The target was phosphopantetheine-protein transferase from Eubacteriales.

Target sequence: MIKIYVEEFDLAEGENKHEREHQEGELLLRKGLKEDYGIEYGDGIPVPVLKGRHGKPQLKDYPHIYHNISHTEGLAACALGDVPVGIDVELIRPFSEKIIRKVMSDQEKEQYGKLKGEERTAFFFKIWTLKESYVKAAGWGITIPLTDFSFHLEPVGVTCSVPGVQVVQYCVKKRYILSICSFEQTEITISV

Starting nanobody, numbered sequentially along the chain: QVQLQESGGGLVQAGGSLRLSCAASAAVSRFLQYGWYRQAPGKERAAAAAASIDGYIYAADSVKGRFTISRDNAKNTVYLQMNSLKPEDTAVYYCAAQTQAGPGQVYWGQGTQVTVSS

Here is the predicted structure of the unmutated complex.
């Protein structure tokens, strides 16, 4: 079972963007721990985490509760579950095409090349967030090189050329792409 | 498991209209993405129109301006309004939805025949 928490937020003038994004992610984690597991931390007490290898945080007090946090300008998301999970969110915005050759398979590059304008930009962030969520879900596990497999985007649904890669993707507020990945078939519930 | 049941297909003259319905066994308000695919004789099944929970709308170039997708949360039903129908719109139409249950799982209806005569 995986639960997803999402929150849009506005930066106040003078507010540190990085600190605010971190705070919003922590609030979602605390909310999810309380609602799904009955775990509460007192006000002002940060949720204890350990830095795992490659910097992925793990809950110090509850090593069997998996979580993953992602944030971008104006949006935070947190995944909680009893299995490893990856989540990635991105604001749809201009990007450097140099990253494409490291991320997209030949099939994905071919599809990308047929698109123009806003559709092309959105396609990039759809693939990017899927690939990032995959890497985050794998953590220390063995991963297939990103250019060696493909996500196939449909108007209804996303599939992967590799068996056992389970993904869910949707747009948030027509501005953000959110992707979730796991390697175990499980129920995913999105709290919006 | 979600069950989807299409209705409203049939025979119509070119220039006419039809409204397809897709009754769902689960709340359509919780569908992440939903839509209508169609398969014409001798062709592969392809998306005609779809929508996402956040309001994004897809329509194939061949149906833009003629087909409108909508949903009714109270009736647990997704609709496809098809106007200005053409003989090339003749196909079996399938309702499809991706829910929050199971990773990447897309549910399909059994299909309803739409035949547009010239």
């Amino acid at each position: 079972m995986i639960k997803i928490y999402v929150e849009e937020f506005d930066l106040a003038e003078g507010e540190n963007k990085h600190e605010r994004e971190h705070q919003e992610g922590e609030l979602l984690l605390r909310k999810g721990l309380k609602e799904d597991y009955g775990i509460e931390y007192g006000d002002g007490i940060p949720v204890p985490v350990l830095k795992g290898r490659h910097g992925k945080p793990q809950l110090k007090d509850y090593p069997h509760i998996y979580h993953n946090i992602s944030h971008t300008e104006g949006l935070a998301a947190c995944a909680l579950g009893d299995v490893p999970v990856g989540i990635d969110v991105e604001l749809i915005r201009p990007f450097s095409e140099k990253i494409i050759r490291k991320v997209m398979s030949d099939q994905e590059k071919e599809q990308y090349g047929k698109l123009k304008g806003e559709e092309r930009t959105a396609f990039f962030f759809k693939i990017w967030t899927l690939k990032e969520s995959y890497v985050k879900a794998a953590g220390w596990g063995i991963t297939i090189p990103l250019t060696d497999f493909s996500f196939h985007l449909e108007p209804v649904g996303v599939t992967c050329s590799v068996p056992g890669v389970q993904v869910v993707q949707y747009c948030v507020k027509k501005r953000y792409i959110l992707s979730i990945c796991s390697f175990e078939q499980t129920e995913i519930t999105i709290s919006v | 498991q979600v069950q989807l049941q299409e209705s409203g297909g049939g025979l119509v003259q070119a220039g006419g209209s039809l409204r397809l319905s897709c009754a769902a066994s689960a709340a359509v308000s919780r569908f992440l993405q939903y839509g209508w695919y169609r398969q014409a004789p001798g062709k592969e099944r392809a998306a005609a129109a779809a929508a996402s929970i956040d309001g994004y709308i897809y329509a194939a170039d061949s149906v833009k301006g003629r087909f409108t997708i909508s949903r009714d949360n109270a009736k647990n039903t997704v609709y496809l309004q098809m106007n200005s129908l053409k003989p090339e719109d003749t196909a079996v139409y399938y309702c499809a939805a991706q829910t929050q249950a199971g990773p990447g799982q897309v549910y399909w209806g059994q299909g309803t025949q739409v035949t547009v005569s010239s």

Every structure and every verdict on binding here came from a computed prediction, and none was measured.

The first mutant put leucine in place of both Asp54 in the binder's CDR2 and Pro103 in its CDR3, and predicted affinity was lost as a result. Leu54 lay against the target's Tyr170 and Val192, whereas the aspartate had rested on Cys171. Leu103 traded the proline's contact with target Gln185 for a broader patch including Val168 and Ile188, plus a backbone hydrogen bond to Thr186. The added contacts did not explain the loss, and the starting design remained the parent.

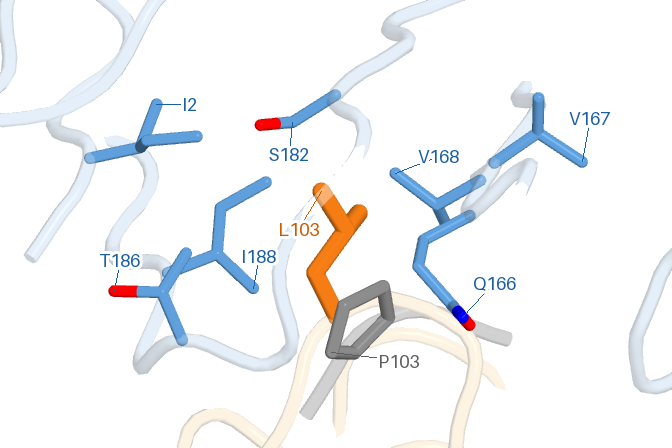
Leucine (orange) in place of the binder's Pro103 (gray), with target residues including Val168, Thr186 and Ile188 in blue. Here and below, any dashes link polar atoms that lie close in one sampled model; the text follows the consensus of the predictions, so the two can differ.

With leucine in place of Gln33 and methionine in place of Tyr34, both in CDR1, the mutant's predicted affinity decreased sharply. It could not be placed reliably on the target. In the parent, Gln33 lay against target Val156 and hydrogen-bonded to the backbone of Gly157, while Tyr34 only grazed Val156. A leucine side chain cannot make that bond, a plausible cause, though the two edits were not separated.

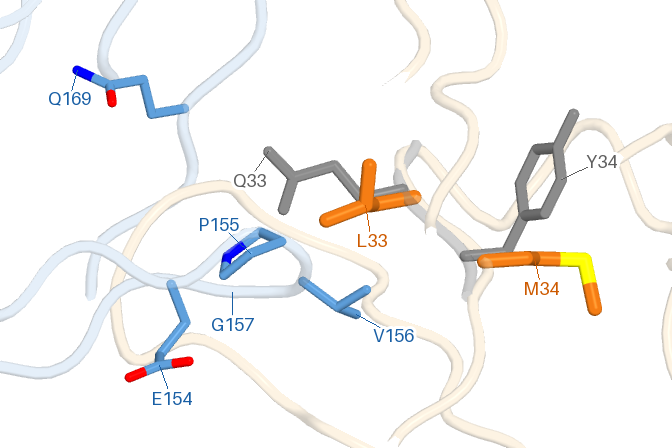
Leucine and methionine in place of Gln33 and Tyr34, overlaid on the parent's pose near target Pro155, Val156 and Gly157.

Scoring tyrosine in place of Leu32 in CDR1, together with lysine in place of Asp54, suggested much poorer binding. No dependable complex emerged. The parent's Leu32 had made a hydrophobic contact with target Ile190, and its Asp54 had met target Cys171. The larger ring may have fitted badly, or the long, oppositely charged lysine may have been unwelcome near the target's Lys173 and Lys174.

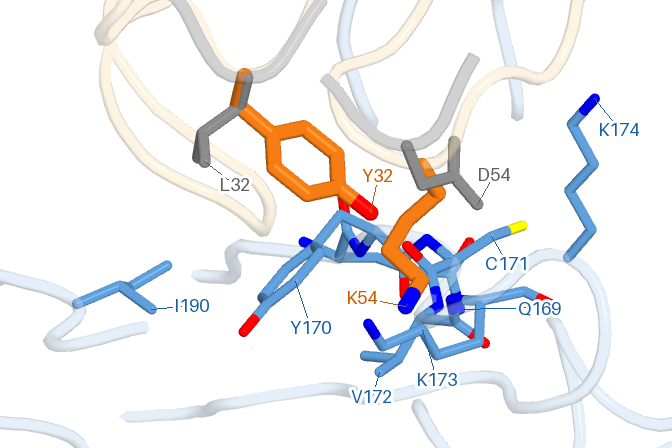
Tyrosine and lysine in place of Leu32 and Asp54, overlaid on the parent's pose near target Cys171, Lys173, Lys174 and Ile190.

Judged against the parent, lysine in place of Tyr58 in CDR2 and glycine in place of Ala97 in CDR3 conferred greatly diminished binding in the prediction. The mutant's position on the target was uncertain. Tyr58 had leaned on target Pro155, and lysine lacks the flat aromatic face that suits a proline ring. Ala97 had only brushed target Val156, but glycine may have loosened the base of the loop.

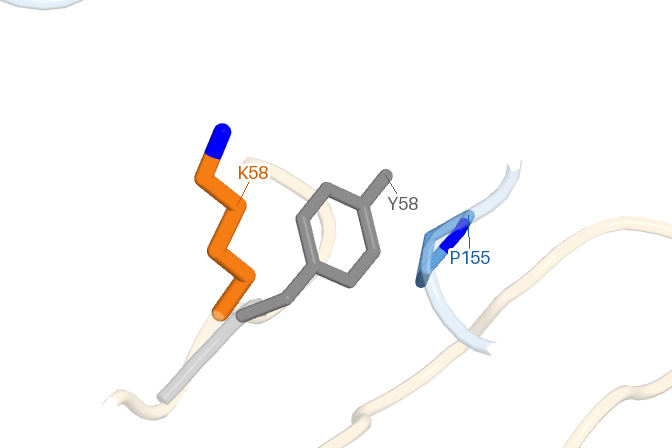
Lysine in place of Tyr58, superimposed on the parent's pose beside target Pro155.

Lysine in place of Arg30 in CDR1, with leucine in place of Ala97, seemed to diminish modelled affinity severely. Neither residue at position 30 held a lasting contact with the target, and leucine, like alanine, only skimmed target Val156. The contacts left this large drop unexplained.

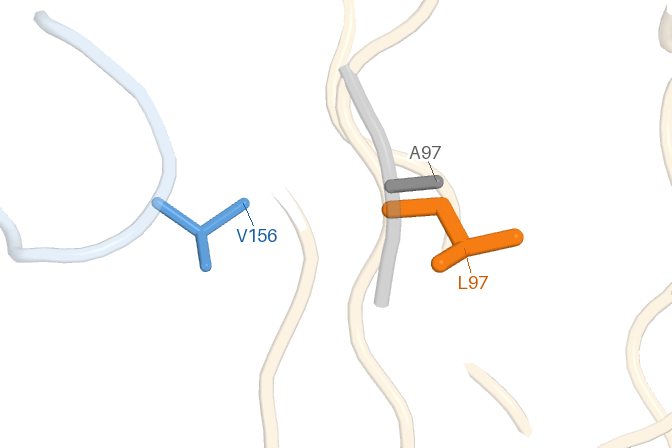
Leucine in place of Ala97, beside target Val156.

In the modelled complex, glutamate in place of Asp54 with glutamine in place of Tyr58 was an affinity-reducing change. The longer acid met the target's Tyr170 instead of Cys171, and Gln58 still reached target Pro155. New contacts, from binder Tyr56 to target Lys174 and from binder Ala101 to target Glu187, did not offset the cost. Keeping the charge at 54 and a contact at 58 was apparently not enough, so side-chain shape may have mattered.

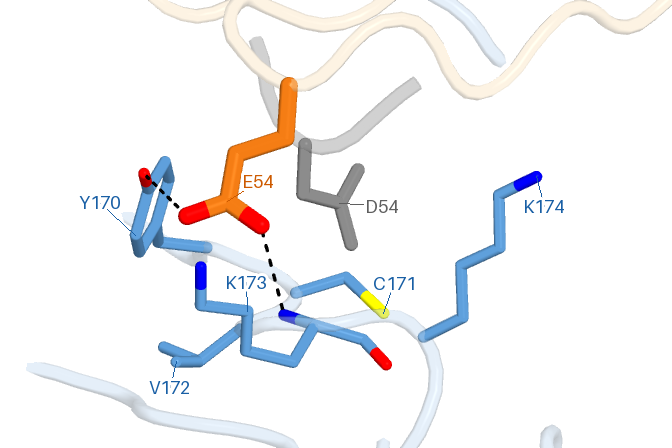
Glutamate in place of Asp54, alongside the target stretch from Tyr170 to Lys174.

As a result of threonine in place of Leu32 and isoleucine in place of Pro103, computed affinity was lost. Thr32 touched the target's Tyr170 rather than Ile190. Ile103 spread over target residues including Val167, Val168 and Ile180, and formed a backbone hydrogen bond with Thr186. Giving up the hydrophobic contact at 32 may have outweighed that extra packing. The parent was still the starting design.

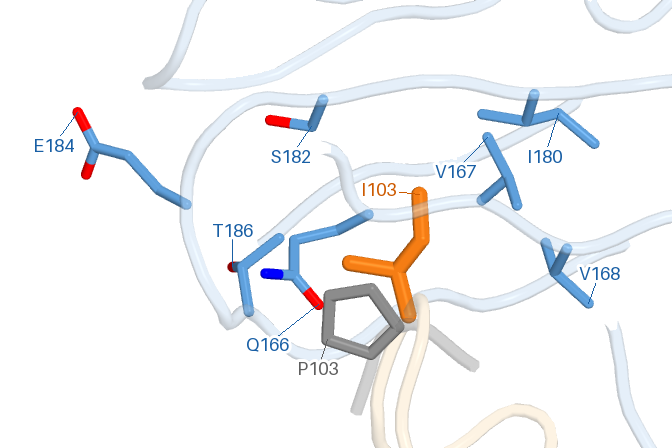
Isoleucine in place of Pro103, among target Val167, Val168, Ile180 and Thr186.

With tyrosine in place of both Asp54 and CDR3's Gly104, the mutant's expected affinity decreased steeply. No trustworthy binding arrangement was found. Gly104 had sat just within reach of the target's Val167 and Val168, where a ring may have had no room, and glycine also permits backbone angles that other residues resist. The loss of Asp54 could equally have contributed.

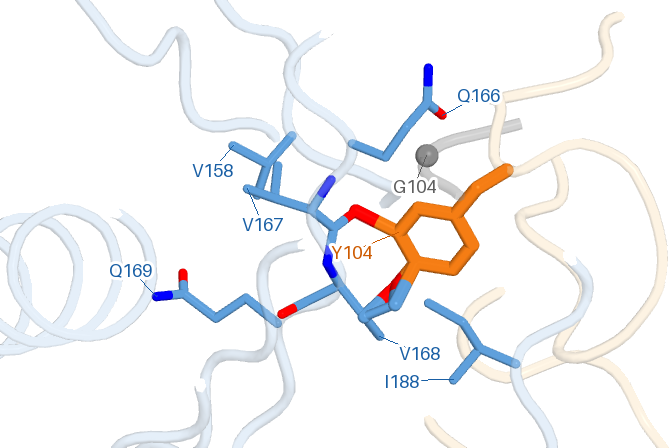
Tyrosine in place of Gly104, laid over the parent's pose near target Val167 and Val168.

Scoring serine in place of Ala101 and arginine in place of Gly102, both in CDR3, suggested better binding. Ser101 stayed at the fringe of the interface, but Arg102 settled against target Gln185, where glycine had only brushed the neighbouring residues. Elsewhere, binder Arg30 gained a salt bridge to target Glu187, Leu32 reached target Val168, and Asp54 hydrogen-bonded to the backbone of target Cys171. The binder's Pro103 and Val106 let go of target Gln185 and Val156, respectively. Such scattered changes hinted that the whole interface had resettled. This mutant became the parent.

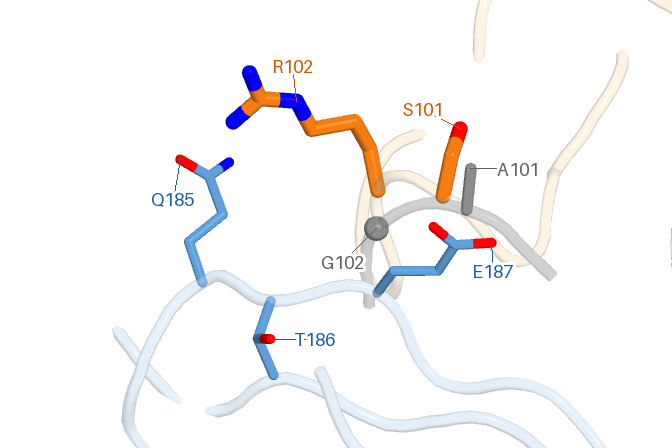
Serine and arginine in place of Ala101 and Gly102, beside target Gln185, Thr186 and Glu187.

Judged against that parent, histidine in place of Tyr56 in CDR2 and phenylalanine in place of Pro103 conferred improved predicted binding. His56 just grazed target Lys174, where tyrosine had held no consistent contact. The proline had by then been lying on the target's Val168, Thr186 and Ile188. Phe103 kept these and extended to target Ile2, Gln166, Val167, Ile180, Cys181 and Ser182, adding a backbone hydrogen bond with Thr186. A large nonpolar ring suits this substantially hydrophobic patch, making it the likelier contributor, though it was not tested alone.

Binder Gln100 also engaged target Ile188 and the backbone of Ile190, while Leu32 exchanged target Tyr170 for Ile190. Hydrogen bonds from the binder's Asp54 and Gln98 to the target backbone disappeared. Both edits were carried forward.

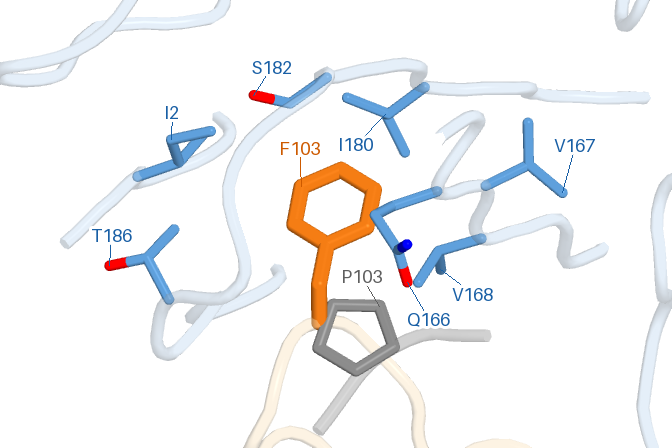
Phenylalanine in place of Pro103, among target Ile2, Val167, Val168, Ile180 and Thr186.

Histidine in place of Gln98 and tyrosine in place of Ser101, both in CDR3, seemed to diminish computed affinity. His98 pressed on the target's Gly157 and Val168, which glutamine had touched only lightly. Tyr101 remained peripheral, brushing target Glu187 instead of Thr186. Nothing in these contacts accounted for the decline, and neither edit was kept.

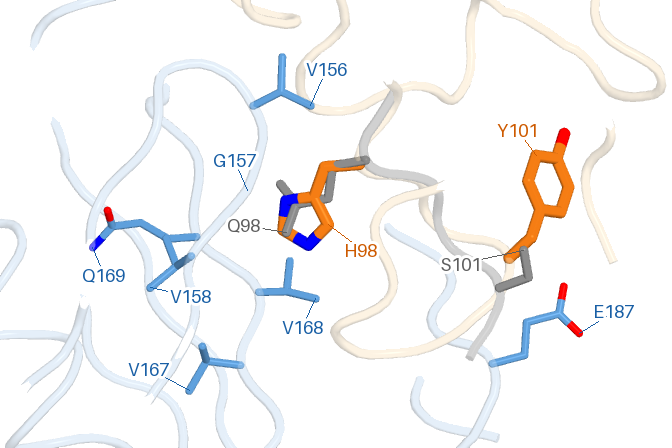
Histidine and tyrosine in place of Gln98 and Ser101, with target Gly157, Val168 and Glu187.

For the binder in its predicted complex, leucine in place of CDR3's Gln100 with isoleucine in place of Phe103 was roughly affinity-neutral. Leu100 rested on target Ile190 but lacked the glutamine's hydrogen bonds to Ile188 and Ile190. Ile103 covered much of the ring's patch and kept the backbone bond to target Thr186, though it no longer reached Ile2 or Ile188. Binder Gln98 gained a hydrogen bond to the backbone of target Val167, which may have helped to compensate. An aliphatic side chain thus appeared tolerable at 103, but the parent was retained.

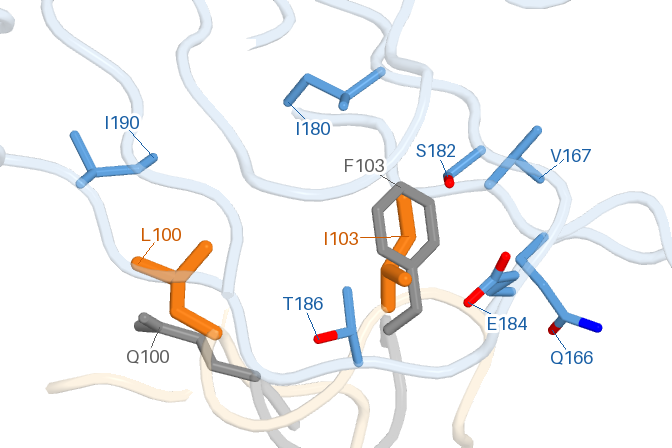
Leucine and isoleucine in place of Gln100 and Phe103, with target Val167, Ile180, Thr186 and Ile190.

With tryptophan in place of Tyr34 and asparagine in place of Arg102, the mutant's predicted affinity increased. Trp34, like the tyrosine, only skimmed target Val156. Asn102 lightly touched the target's Gln166, Gln185 and Thr186, much as the arginine in this parent had brushed Gln185, Thr186 and Glu187. The contacts offered no explanation for the gain, although a positive charge at 102 appeared dispensable. This mutant became the parent.

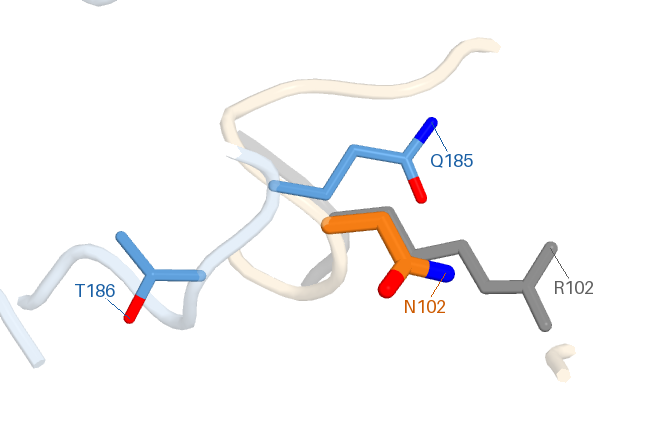
Asparagine in place of Arg102, beside target Gln185 and Thr186.

Scoring isoleucine in place of Gly104 and tyrosine in place of Val106, both in CDR3, suggested far poorer binding. The prediction settled on no reliable complex. In the parent, Gly104 grazed target Val168 and Val106 sat against target Val156. Either larger side chain could have crowded the interface, and the earlier loss with Tyr104 was consistent with a need for glycine there.

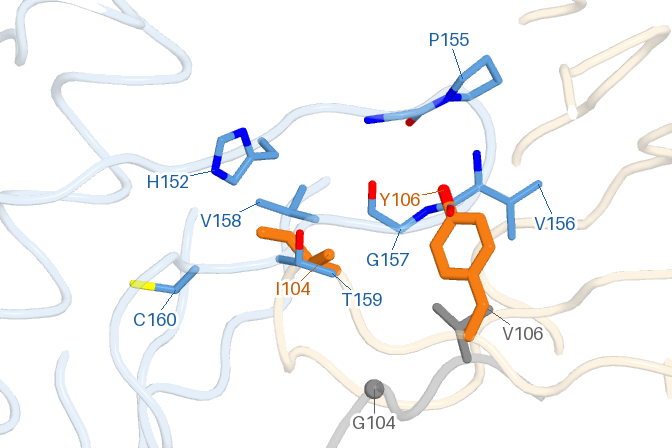
Isoleucine and tyrosine in place of Gly104 and Val106, overlaid on the parent's pose near target Glu154, Val156 and Val158.

Compared with the parent, phenylalanine in place of Gly35 in CDR1 and valine in place of Tyr58 conferred much weaker predicted binding. The bound orientation was again unresolved. Gly35 had been in faint contact with target Val156, so a ring there may have collided with that loop, while valine may have been too short to cover target Pro155 as tyrosine had. Neither edit was kept.

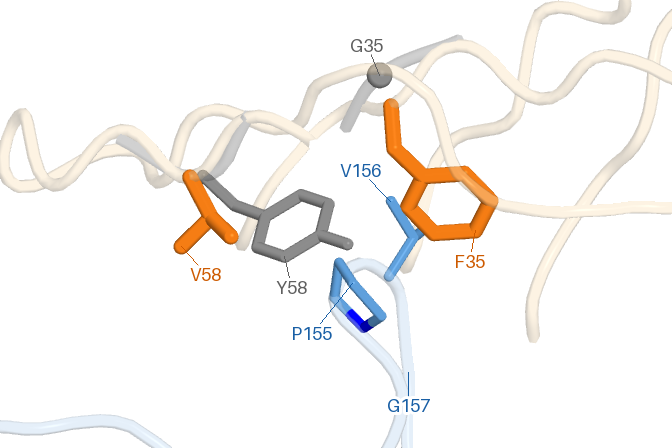
Phenylalanine and valine in place of Gly35 and Tyr58, laid over the parent's pose near target Pro155, Val156 and Gly157.

The best design overall carried Trp34, His56, Ser101, Asn102 and Phe103. It was predicted to bind far better than the starting nanobody, with a confidently modelled interface.

Final sequence: QVQLQESGGGLVQAGGSLRLSCAASAAVSRFLQWGWYRQAPGKERAAAAAASIDGHIYAADSVKGRFTISRDNAKNTVYLQMNSLKPEDTAVYYCAAQTQSNFGQVYWGQGTQVTVSS

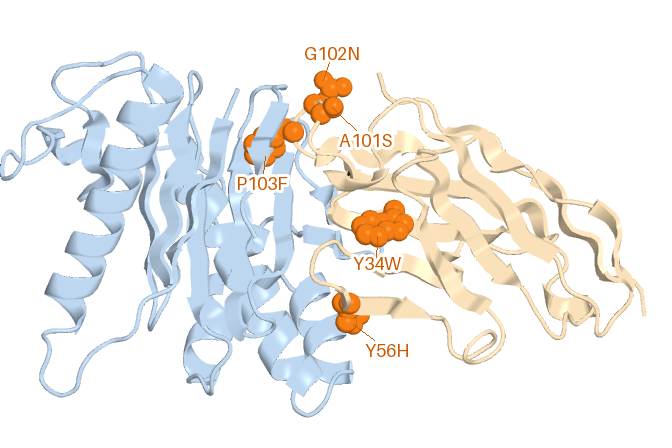
The whole final complex, with the target in pale blue, the binder in pale orange and the side chains that differ from the start as orange spheres.

The predictions favored a binder that held the target's Glu154 to Gly157 loop closely. The binder's Ala47, Ala50 and aromatic Tyr58 met target Pro155, and its Gln33, Tyr37 and Val106 met target Val156. Hydrogen bonds ran from Gln33 to the backbone of target Gly157, and from framework Tyr37 to target Glu154 and the Val156 backbone. On the neighbouring target strands, the predictions favored a large hydrophobic residue at binder position 103, with phenylalanine in the best design and isoleucine a possible alternative. They also favored keeping Leu32 against target Val168 and Ile190, and the short Asp54 beside target Cys171. Binder Ile53 and Gln100 added packing on target Ile190, though the glutamine appeared replaceable.

The predictions disfavored every mutant that replaced the binder's Leu32, Gln33, Asp54, Tyr58 or Ala97, or that put bulk at Gly35 or Gly104, and extra contacts alone did not assure a gain. Because all edits came in pairs, each preference at a single position remained an inference.